Student: How does a binder grip a site where positively charged arginines and lysines lie beside proline-rich loops? One surface invites charge pairing, the other close nonpolar contact. The target is UPF0235 protein HUU18_09860 from Phycisphaerae.

Target sequence: MGDKSGESRGDTRPGGCRIALRVVPGSRRDSIVGWLGERLKVKIAAPPQDGRANQGVIRLLARALGVSEKSVTIINGEHMPEKVVEIAGVDPAWARQRLEGEMSRG

Starting minibinder: SIETEIEVIEALIELAKSGKFGPKERAILAYLFRLAGNNKKLLYYIITVNDWLASVAEDGEEPTEKQIKGHVDWLEEKLAEVRAKQ

Predicted structure:
């Protein structure tokens, strides 16, 4: 798609966008901080207990991308700070640009 | 070993209760990382506490009582799980 005109959220894409994360639970508020190498660093207000932080990750990303929470799945690292999420039905380049636009300064 | 797991988790509870991230606490965390080695479970616990305390300190703030309680309660749960295996 050289000119990018009219093509958005490819309705013919069978898979999803995968994003590697570094998650900091127990923060004051949810935020997308920036890139830490190839991982997107996020702060999550929820405590680290038993999936609470994971639910916060899903909510943050769904809100940032304007998609259903059902479209966001943690596919790796459920019990680790380094996680991989899959977001169904979105173009990877679009999702990356959208998330970068949501980053807080500094 | 179970003894190493207990040692690491107990030290993390004390760090969480302190809410501090000065040179002393960073040295303790470095020691705990070495003690954990490649034990993924212990690394997860250490990283979670380290990243939390570092983030609060970078913001120039102190941890809230709720943040401390959340981390301590979580670690106490993990400690109980490990002790049940003795």
């Amino acid at each position: 798609m050289g000119d990018k005109s009219g093509e958005s959220r490819g309705d013919t894409r069978p898979g999803g966008c995968r994003i590697a994360l570094r998650v900091v639970p127990g923060s004051r508020r949810d935020s997308i901080v920036g890139w830490l190498g190839e991982r997107l660093k996020v702060k999550i207000a929820a405590p680290p207990q038993d999936g609470r932080a994971n639910q916060g990750v899903i909510r943050l990303l769904a809100r940032a991308l304007g998609v259903s929470e059902k479209s966001v799945t943690i596919i790796n690292g459920e019990h680790m700070p380094e996680k991989v999420v899959e977001i169904a039905g979105v173009d990877p380049a679009w999702a990356r640009q959208r998330l970068e636009g949501e980053m807080s300064r500094g | 070993s179970i003894e190493t797991e207990i040692e690491v988790i107990e030290a993390l509870i004390e760090l969480a209760k302190s809410g501090k991230f000065g040179p002393k606490e960073r040295a303790i965390l470095a020691y705990l990382f070495r003690l954990a080695g490649n034990n993924k479970k212990l690394l997860y616990y250490i990283i979670t506490v380290n990243d939390w305390l570092a983030s609060v300190a970078e913001d120039g703030e102190e941890p809230t009582e709720k943040q401390i309680k959340g981390h301590v309660d979580w670690l106490e749960e993990k400690l109980a799980e490990v002790r049940a295996k003795q």

Tutor: The structures and outcomes here come from prediction, not measurement, so every effect on binding is presumably a reasonable guess. The binder meets the site mainly through its third and fourth helices and the loop between them. Each trial makes one swap in the binder and is compared with the incumbent, the best design so far.

Student: What does Lys78His do, in the fourth helix?

Tutor: It makes no appreciable difference in silico. Neither side chain keeps hold of the target. The binder's Glu58 gains a salt bridge to target Lys41, but the starting design remains the incumbent.

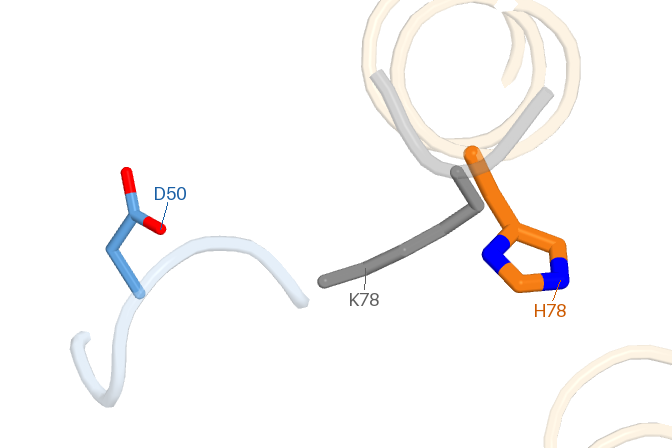
Lys78His near target Asp50, with the old side chain gray, the new one orange and target residues blue. Here and below, any dashes link polar atoms that lie close in one sampled model; the text goes by what most predictions agree on, which may be fewer bonds.

Student: And Trp74Glu, a turn earlier?

Tutor: That is expected to hurt. Tryptophan rests against the target's Pro48 and Gln49, whereas the glutamate variant cannot be placed reliably on the target. Losing a broad ring over that loop is a plausible cause.

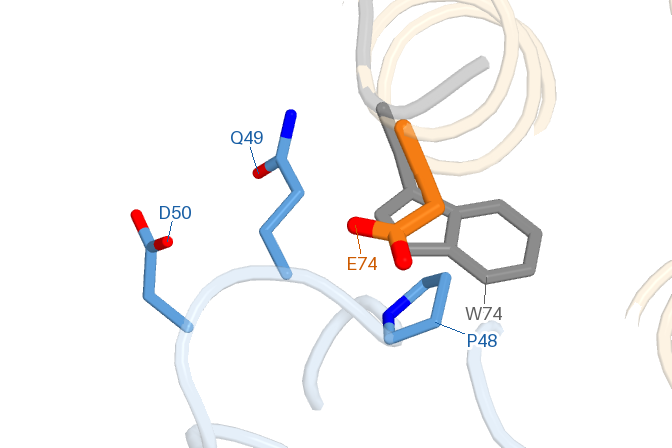
Trp74Glu with target Pro48, Gln49 and Asp50.

Student: How about Ile47Tyr in the third helix?

Tutor: It underperforms in silico. Isoleucine makes nonpolar contact with target Pro81. With tyrosine the binding arrangement becomes uncertain, perhaps because the longer, rigid side chain does not fit there.

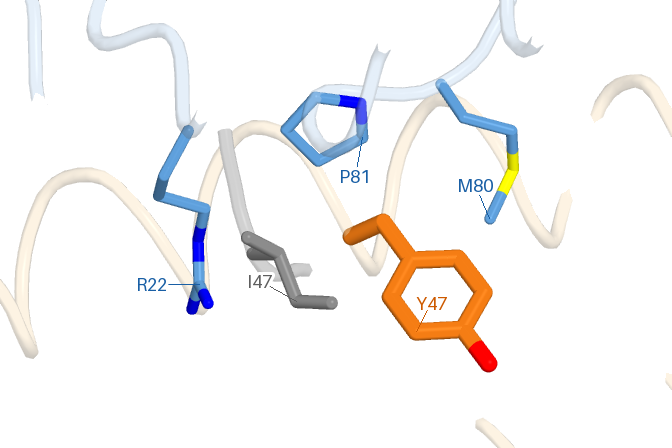
Ile47Tyr with target Arg22, Met80 and Pro81.

Student: What about His71Arg in the fourth helix?

Tutor: The modelled interface deteriorates. Histidine lies against target Pro48, but arginine leaves no trustworthy placement. A flexible, positive chain may be a poor substitute for a compact ring near this basic site.

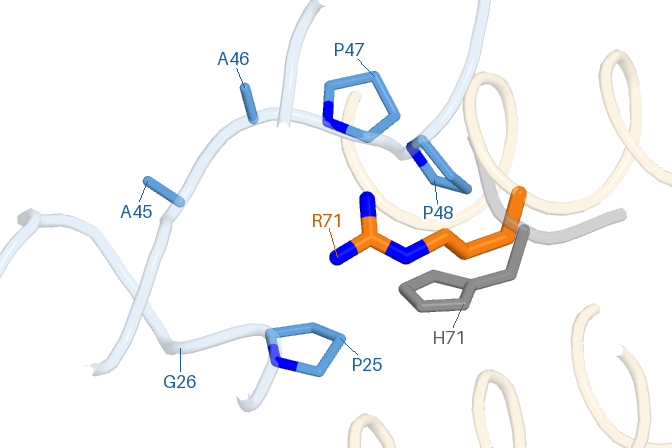
His71Arg with target Pro25, Gly26, Pro47 and Pro48.

Student: And Asp73Pro, in the same helix?

Tutor: This swap is expected to hurt. Aspartate only grazes target Gln49, yet the proline variant has no dependable docked position. Proline lacks the backbone hydrogen that a helix needs for hydrogen bonding, so it probably distorts the helix.

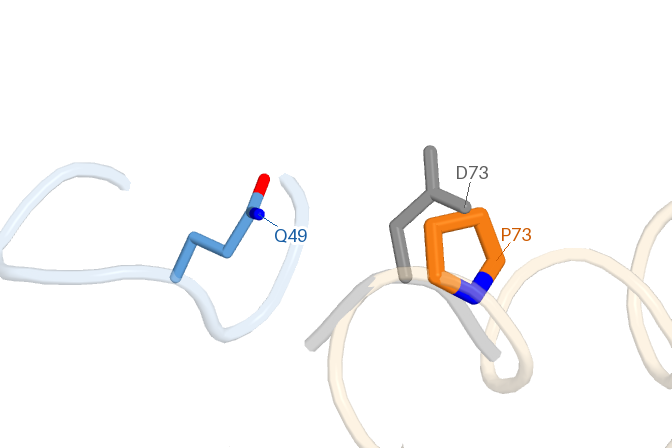
Asp73Pro near target Gln49, with the variant laid onto the earlier design's pose.

Student: What happens with Ser55Asp in the third helix?

Tutor: It outperforms the incumbent in silico and takes its place. Serine hydrogen-bonds to target Lys43; aspartate forms a salt bridge with Lys41 while resting against Lys43. A negative charge seems well suited to these neighboring lysines. The binder's Glu62 also gains a backbone hydrogen bond to target Arg28, and its His71 meets target Gly26.

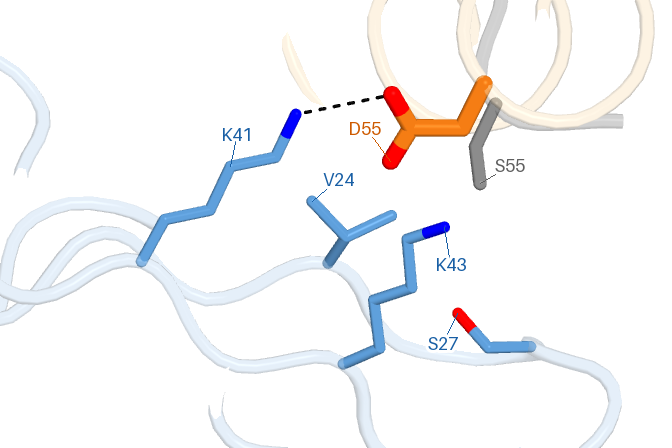
Ser55Asp with target Val24, Lys41 and Lys43.

Student: What of Glu61Ala, in the connecting loop?

Tutor: The modelled interface deteriorates. Glutamate lies along target Arg28 and pairs with its charge, while alanine makes no lasting contact. The backbone hydrogen bond from binder Glu62 goes too, suggesting that Glu61 helps position the loop.

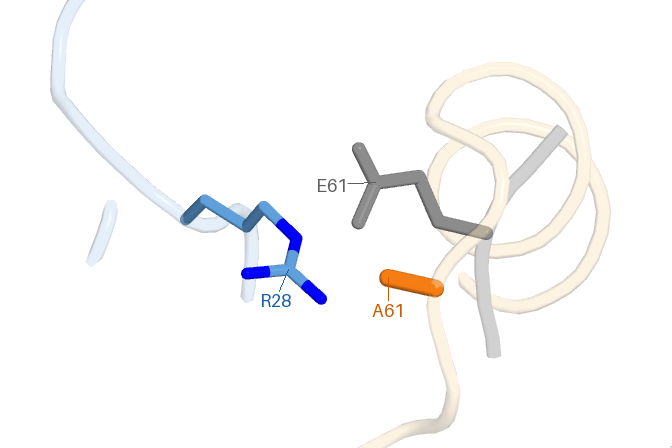
Glu61Ala with target Arg28.

Student: How does Asp55Ala fare?

Tutor: It underperforms in silico. Alanine only brushes the target's Val24 and Lys43, and the salt bridge to Lys41 disappears, which likely explains the loss. Binder Thr48 also leaves target Pro25, although binder Gln67 settles against target Gly26.

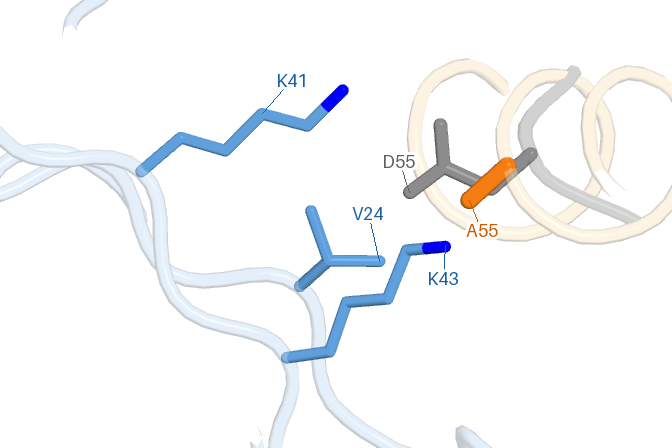
Asp55Ala with target Val24, Lys41 and Lys43.

Student: And Glu61Leu?

Tutor: Leucine is expected to hurt. It still touches target Arg28 but cannot pair with its charge. Binder Asp55 trades its packing against target Lys43 for a salt bridge, and binder Asp51 loses target Val24. Taken with the alanine result, this suggests that position 61 needs charge as well as reach.

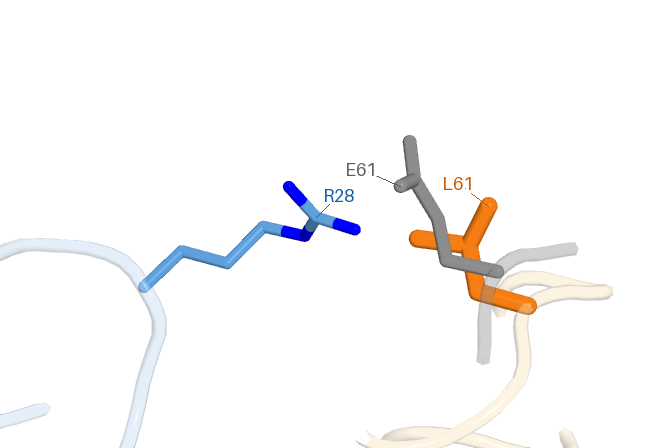
Glu61Leu with target Arg28.

Student: What does Asp55Gln give?

Tutor: The modelled interface deteriorates. Glutamine stays against target Lys43, but the salt bridge to Lys41 becomes a hydrogen bond, and binder Asp51 loses target Val24. A neutral partner apparently offers lysine less than an acid does.

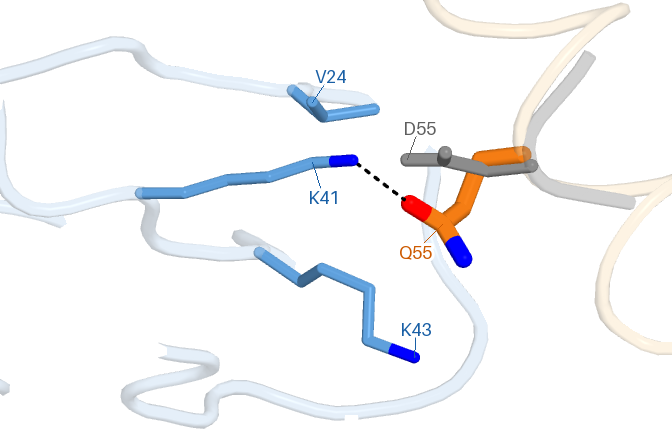
Asp55Gln with target Val24, Lys41 and Lys43.

Student: And Asp55Asn?

Tutor: It underperforms in silico. Asparagine keeps the contact with target Lys43 but not the bridge to Lys41, and binder His71 loses target Gly26. Since asparagine has nearly aspartate's shape, this is the clearest hint that charge matters here. Asp55 stays.

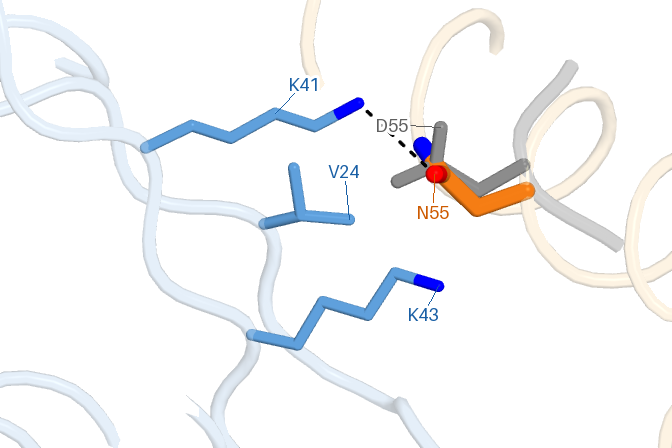
Asp55Asn with target Val24, Lys41 and Lys43.

Student: What about Asp73Tyr in the fourth helix?

Tutor: The modelled interface is essentially unchanged, so the incumbent stands. Both side chains merely skim target Gln49. Tolerance of so different a residue supports the idea that proline's trouble here lies in the backbone.

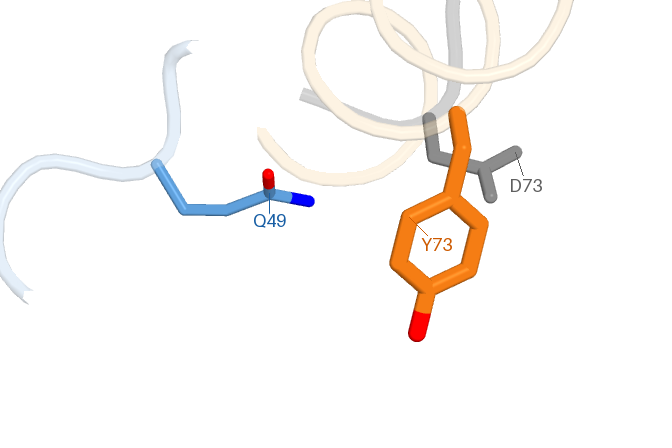
Asp73Tyr with target Gln49.

Student: How does Gly70Asp do, a turn earlier?

Tutor: It is expected to help greatly, and this design becomes the incumbent. Glycine has only a faint contact with the target's Pro47 and Pro48, while aspartate sits against Pro47. A side chain may fill a gap, and replacing flexible glycine may steady the helix. No new salt bridge appears, so the contacts do not fully explain the size of the gain.

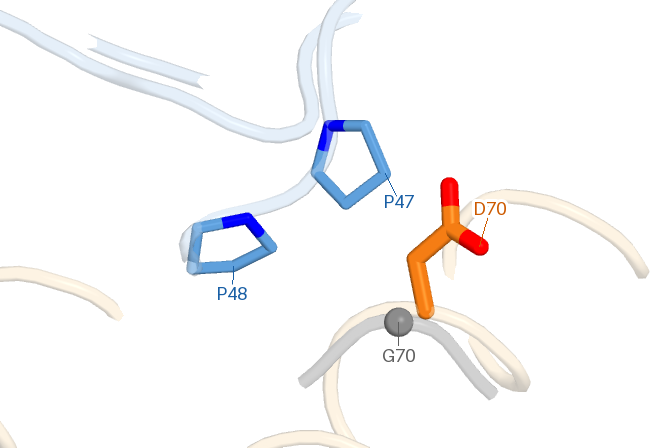
Gly70Asp with target Pro47 and Pro48.

Student: And Gln67Met, in that helix too?

Tutor: The modelled interface deteriorates sharply. In the incumbent, glutamine lightly touches the target's Gly26, Ser27 and Arg28; methionine lies more closely against the last two. The contacts alone do not account for the drop. Possibly this loop prefers a polar partner, as glutamine hydrogen-bonds to the Gly26 backbone in the starting design.

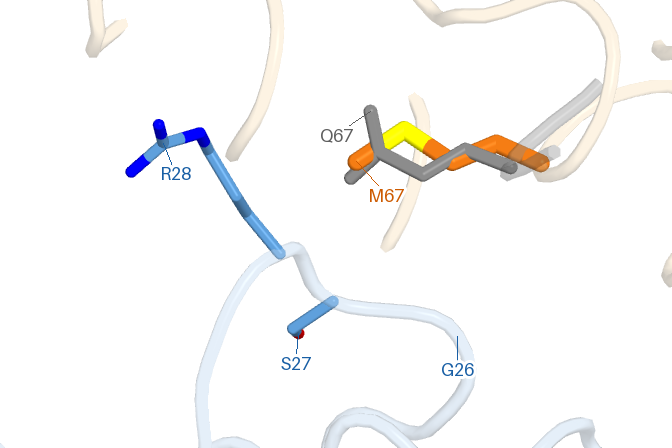
Gln67Met with target Gly26, Ser27 and Arg28.

Student: What does Asp51Met do in the third helix?

Tutor: It underperforms by a wide margin in silico. Aspartate forms a salt bridge with target Arg22 and touches Val24. Methionine contacts both, plus Pro81, and binder Asp55 now reaches Val24 as well. The extra packing seems unable to make up for leaving the arginine without its acidic partner.

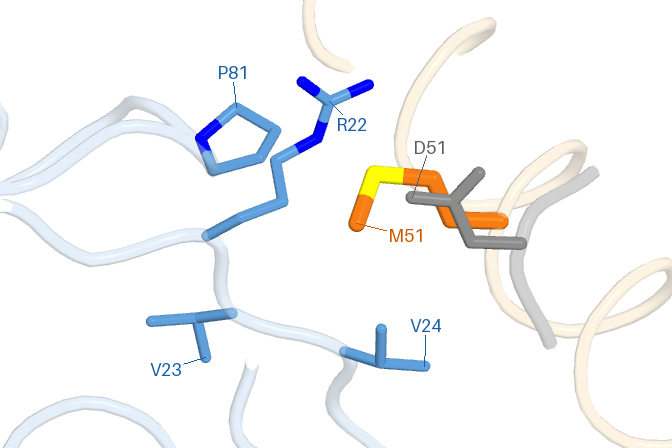
Asp51Met with target Arg22, Val24 and Pro81.

Student: And Val56Glu, farther along that helix?

Tutor: The modelled interface improves, making this the new incumbent. Valine has no persistent target contact, but the longer glutamate reaches target Arg28 and forms a salt bridge. Binder Glu61 also gains packing against that arginine, whose spread-out charge can engage more than one acid.

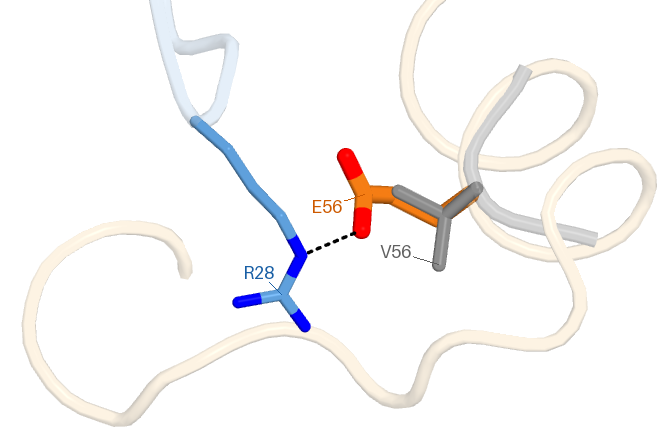
Val56Glu with target Arg28.

Student: What comes of Trp74His?

Tutor: It performs about the same in silico and is not carried forward. Histidine keeps tryptophan's contacts with the target's Pro48 and Gln49. Binder Gln67 gains contact with target Ser27 and Arg28, and binder His71 hydrogen-bonds to the target's Gly26 backbone. Set beside the glutamate result, this suggests that a ring suits position 74, and a smaller one can suffice.

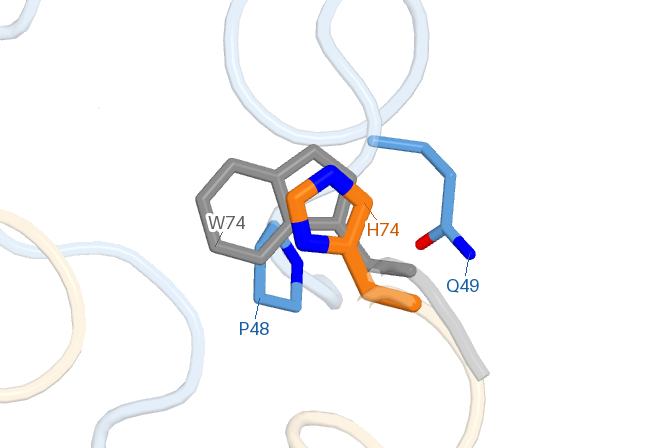
Trp74His with target Pro48 and Gln49.

Student: How about Tyr44Glu in the third helix?

Tutor: That swap is expected to hurt. Tyrosine hydrogen-bonds to target Asp50 and lies across His79, Met80 and Pro81. Glutamate retains only Pro81, probably because it lacks the ring's breadth and a hydroxyl to donate that bond.

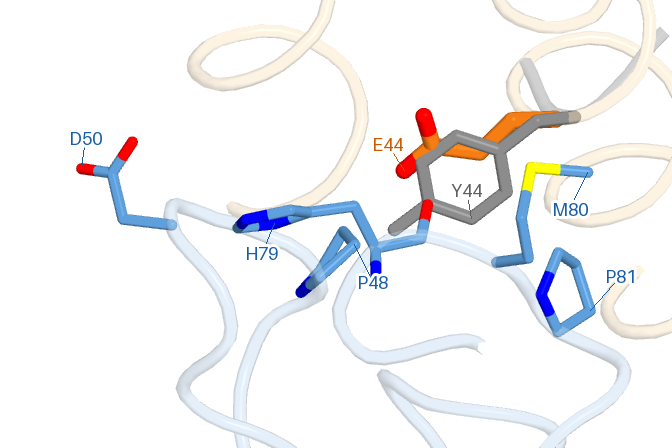
Tyr44Glu with target Asp50, His79, Met80 and Pro81.

Student: And Tyr44Asn?

Tutor: It also underperforms in silico. Asparagine keeps the target's Met80 and Pro81 but loses His79 and the bond to Asp50. Since a neutral replacement falls short too, missing size and reach explain the pair better than charge alone.

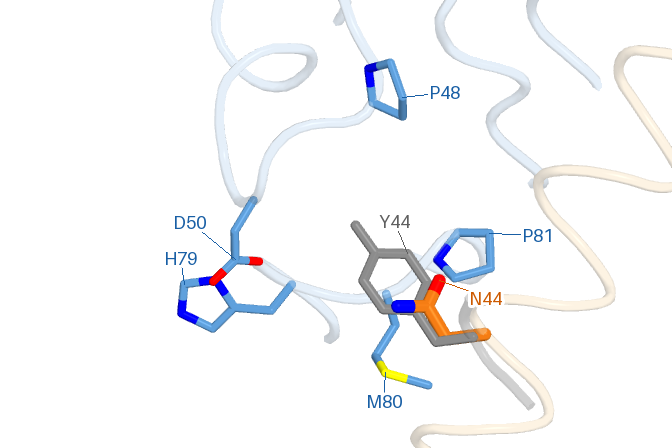
Tyr44Asn with target Asp50, His79, Met80 and Pro81.

Student: Which design comes out best overall?

Tutor: The one carrying Ser55Asp, Gly70Asp and Val56Glu. It far outperforms the starting design in silico, and its interface is predicted with confidence.

Final sequence: SIETEIEVIEALIELAKSGKFGPKERAILAYLFRLAGNNKKLLYYIITVNDWLADEAEDGEEPTEKQIKDHVDWLEEKLAEVRAKQ

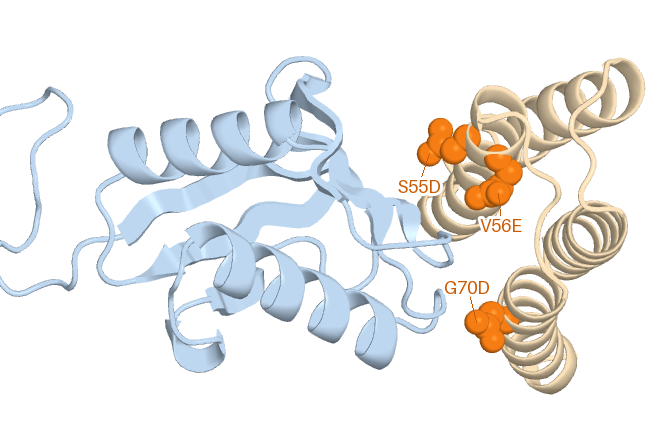
The final complex, with the target pale blue, the binder pale orange and side chains that differ from the start as orange spheres.

Student: So what does this target want from a binder?

Tutor: The predictions favor acids facing the target's basic residues: binder Asp51 with Arg22, Asp55 with Lys41, and Glu56 and Glu61 with Arg28. Binder Asp59 also pairs with Lys43, though no trial tests it.

Against the target's proline-rich loops, they favor a close fit: binder Tyr44 across His79 to Pro81, Ile47 on Pro81, Asp70 on Pro47, His71 on Pro48, and tryptophan or histidine at 74 over Pro48 and Gln49. Polar Gln67 is preferred beside the target's Gly26 backbone.

They disfavor neutral replacements at binder positions 51, 55 and 61, methionine at 67, smaller polar residues at 44, tyrosine at 47, arginine at 71, glutamate at 74 and proline within the fourth helix. An added acid is no general remedy, and extra packing is not expected to repay a lost salt bridge.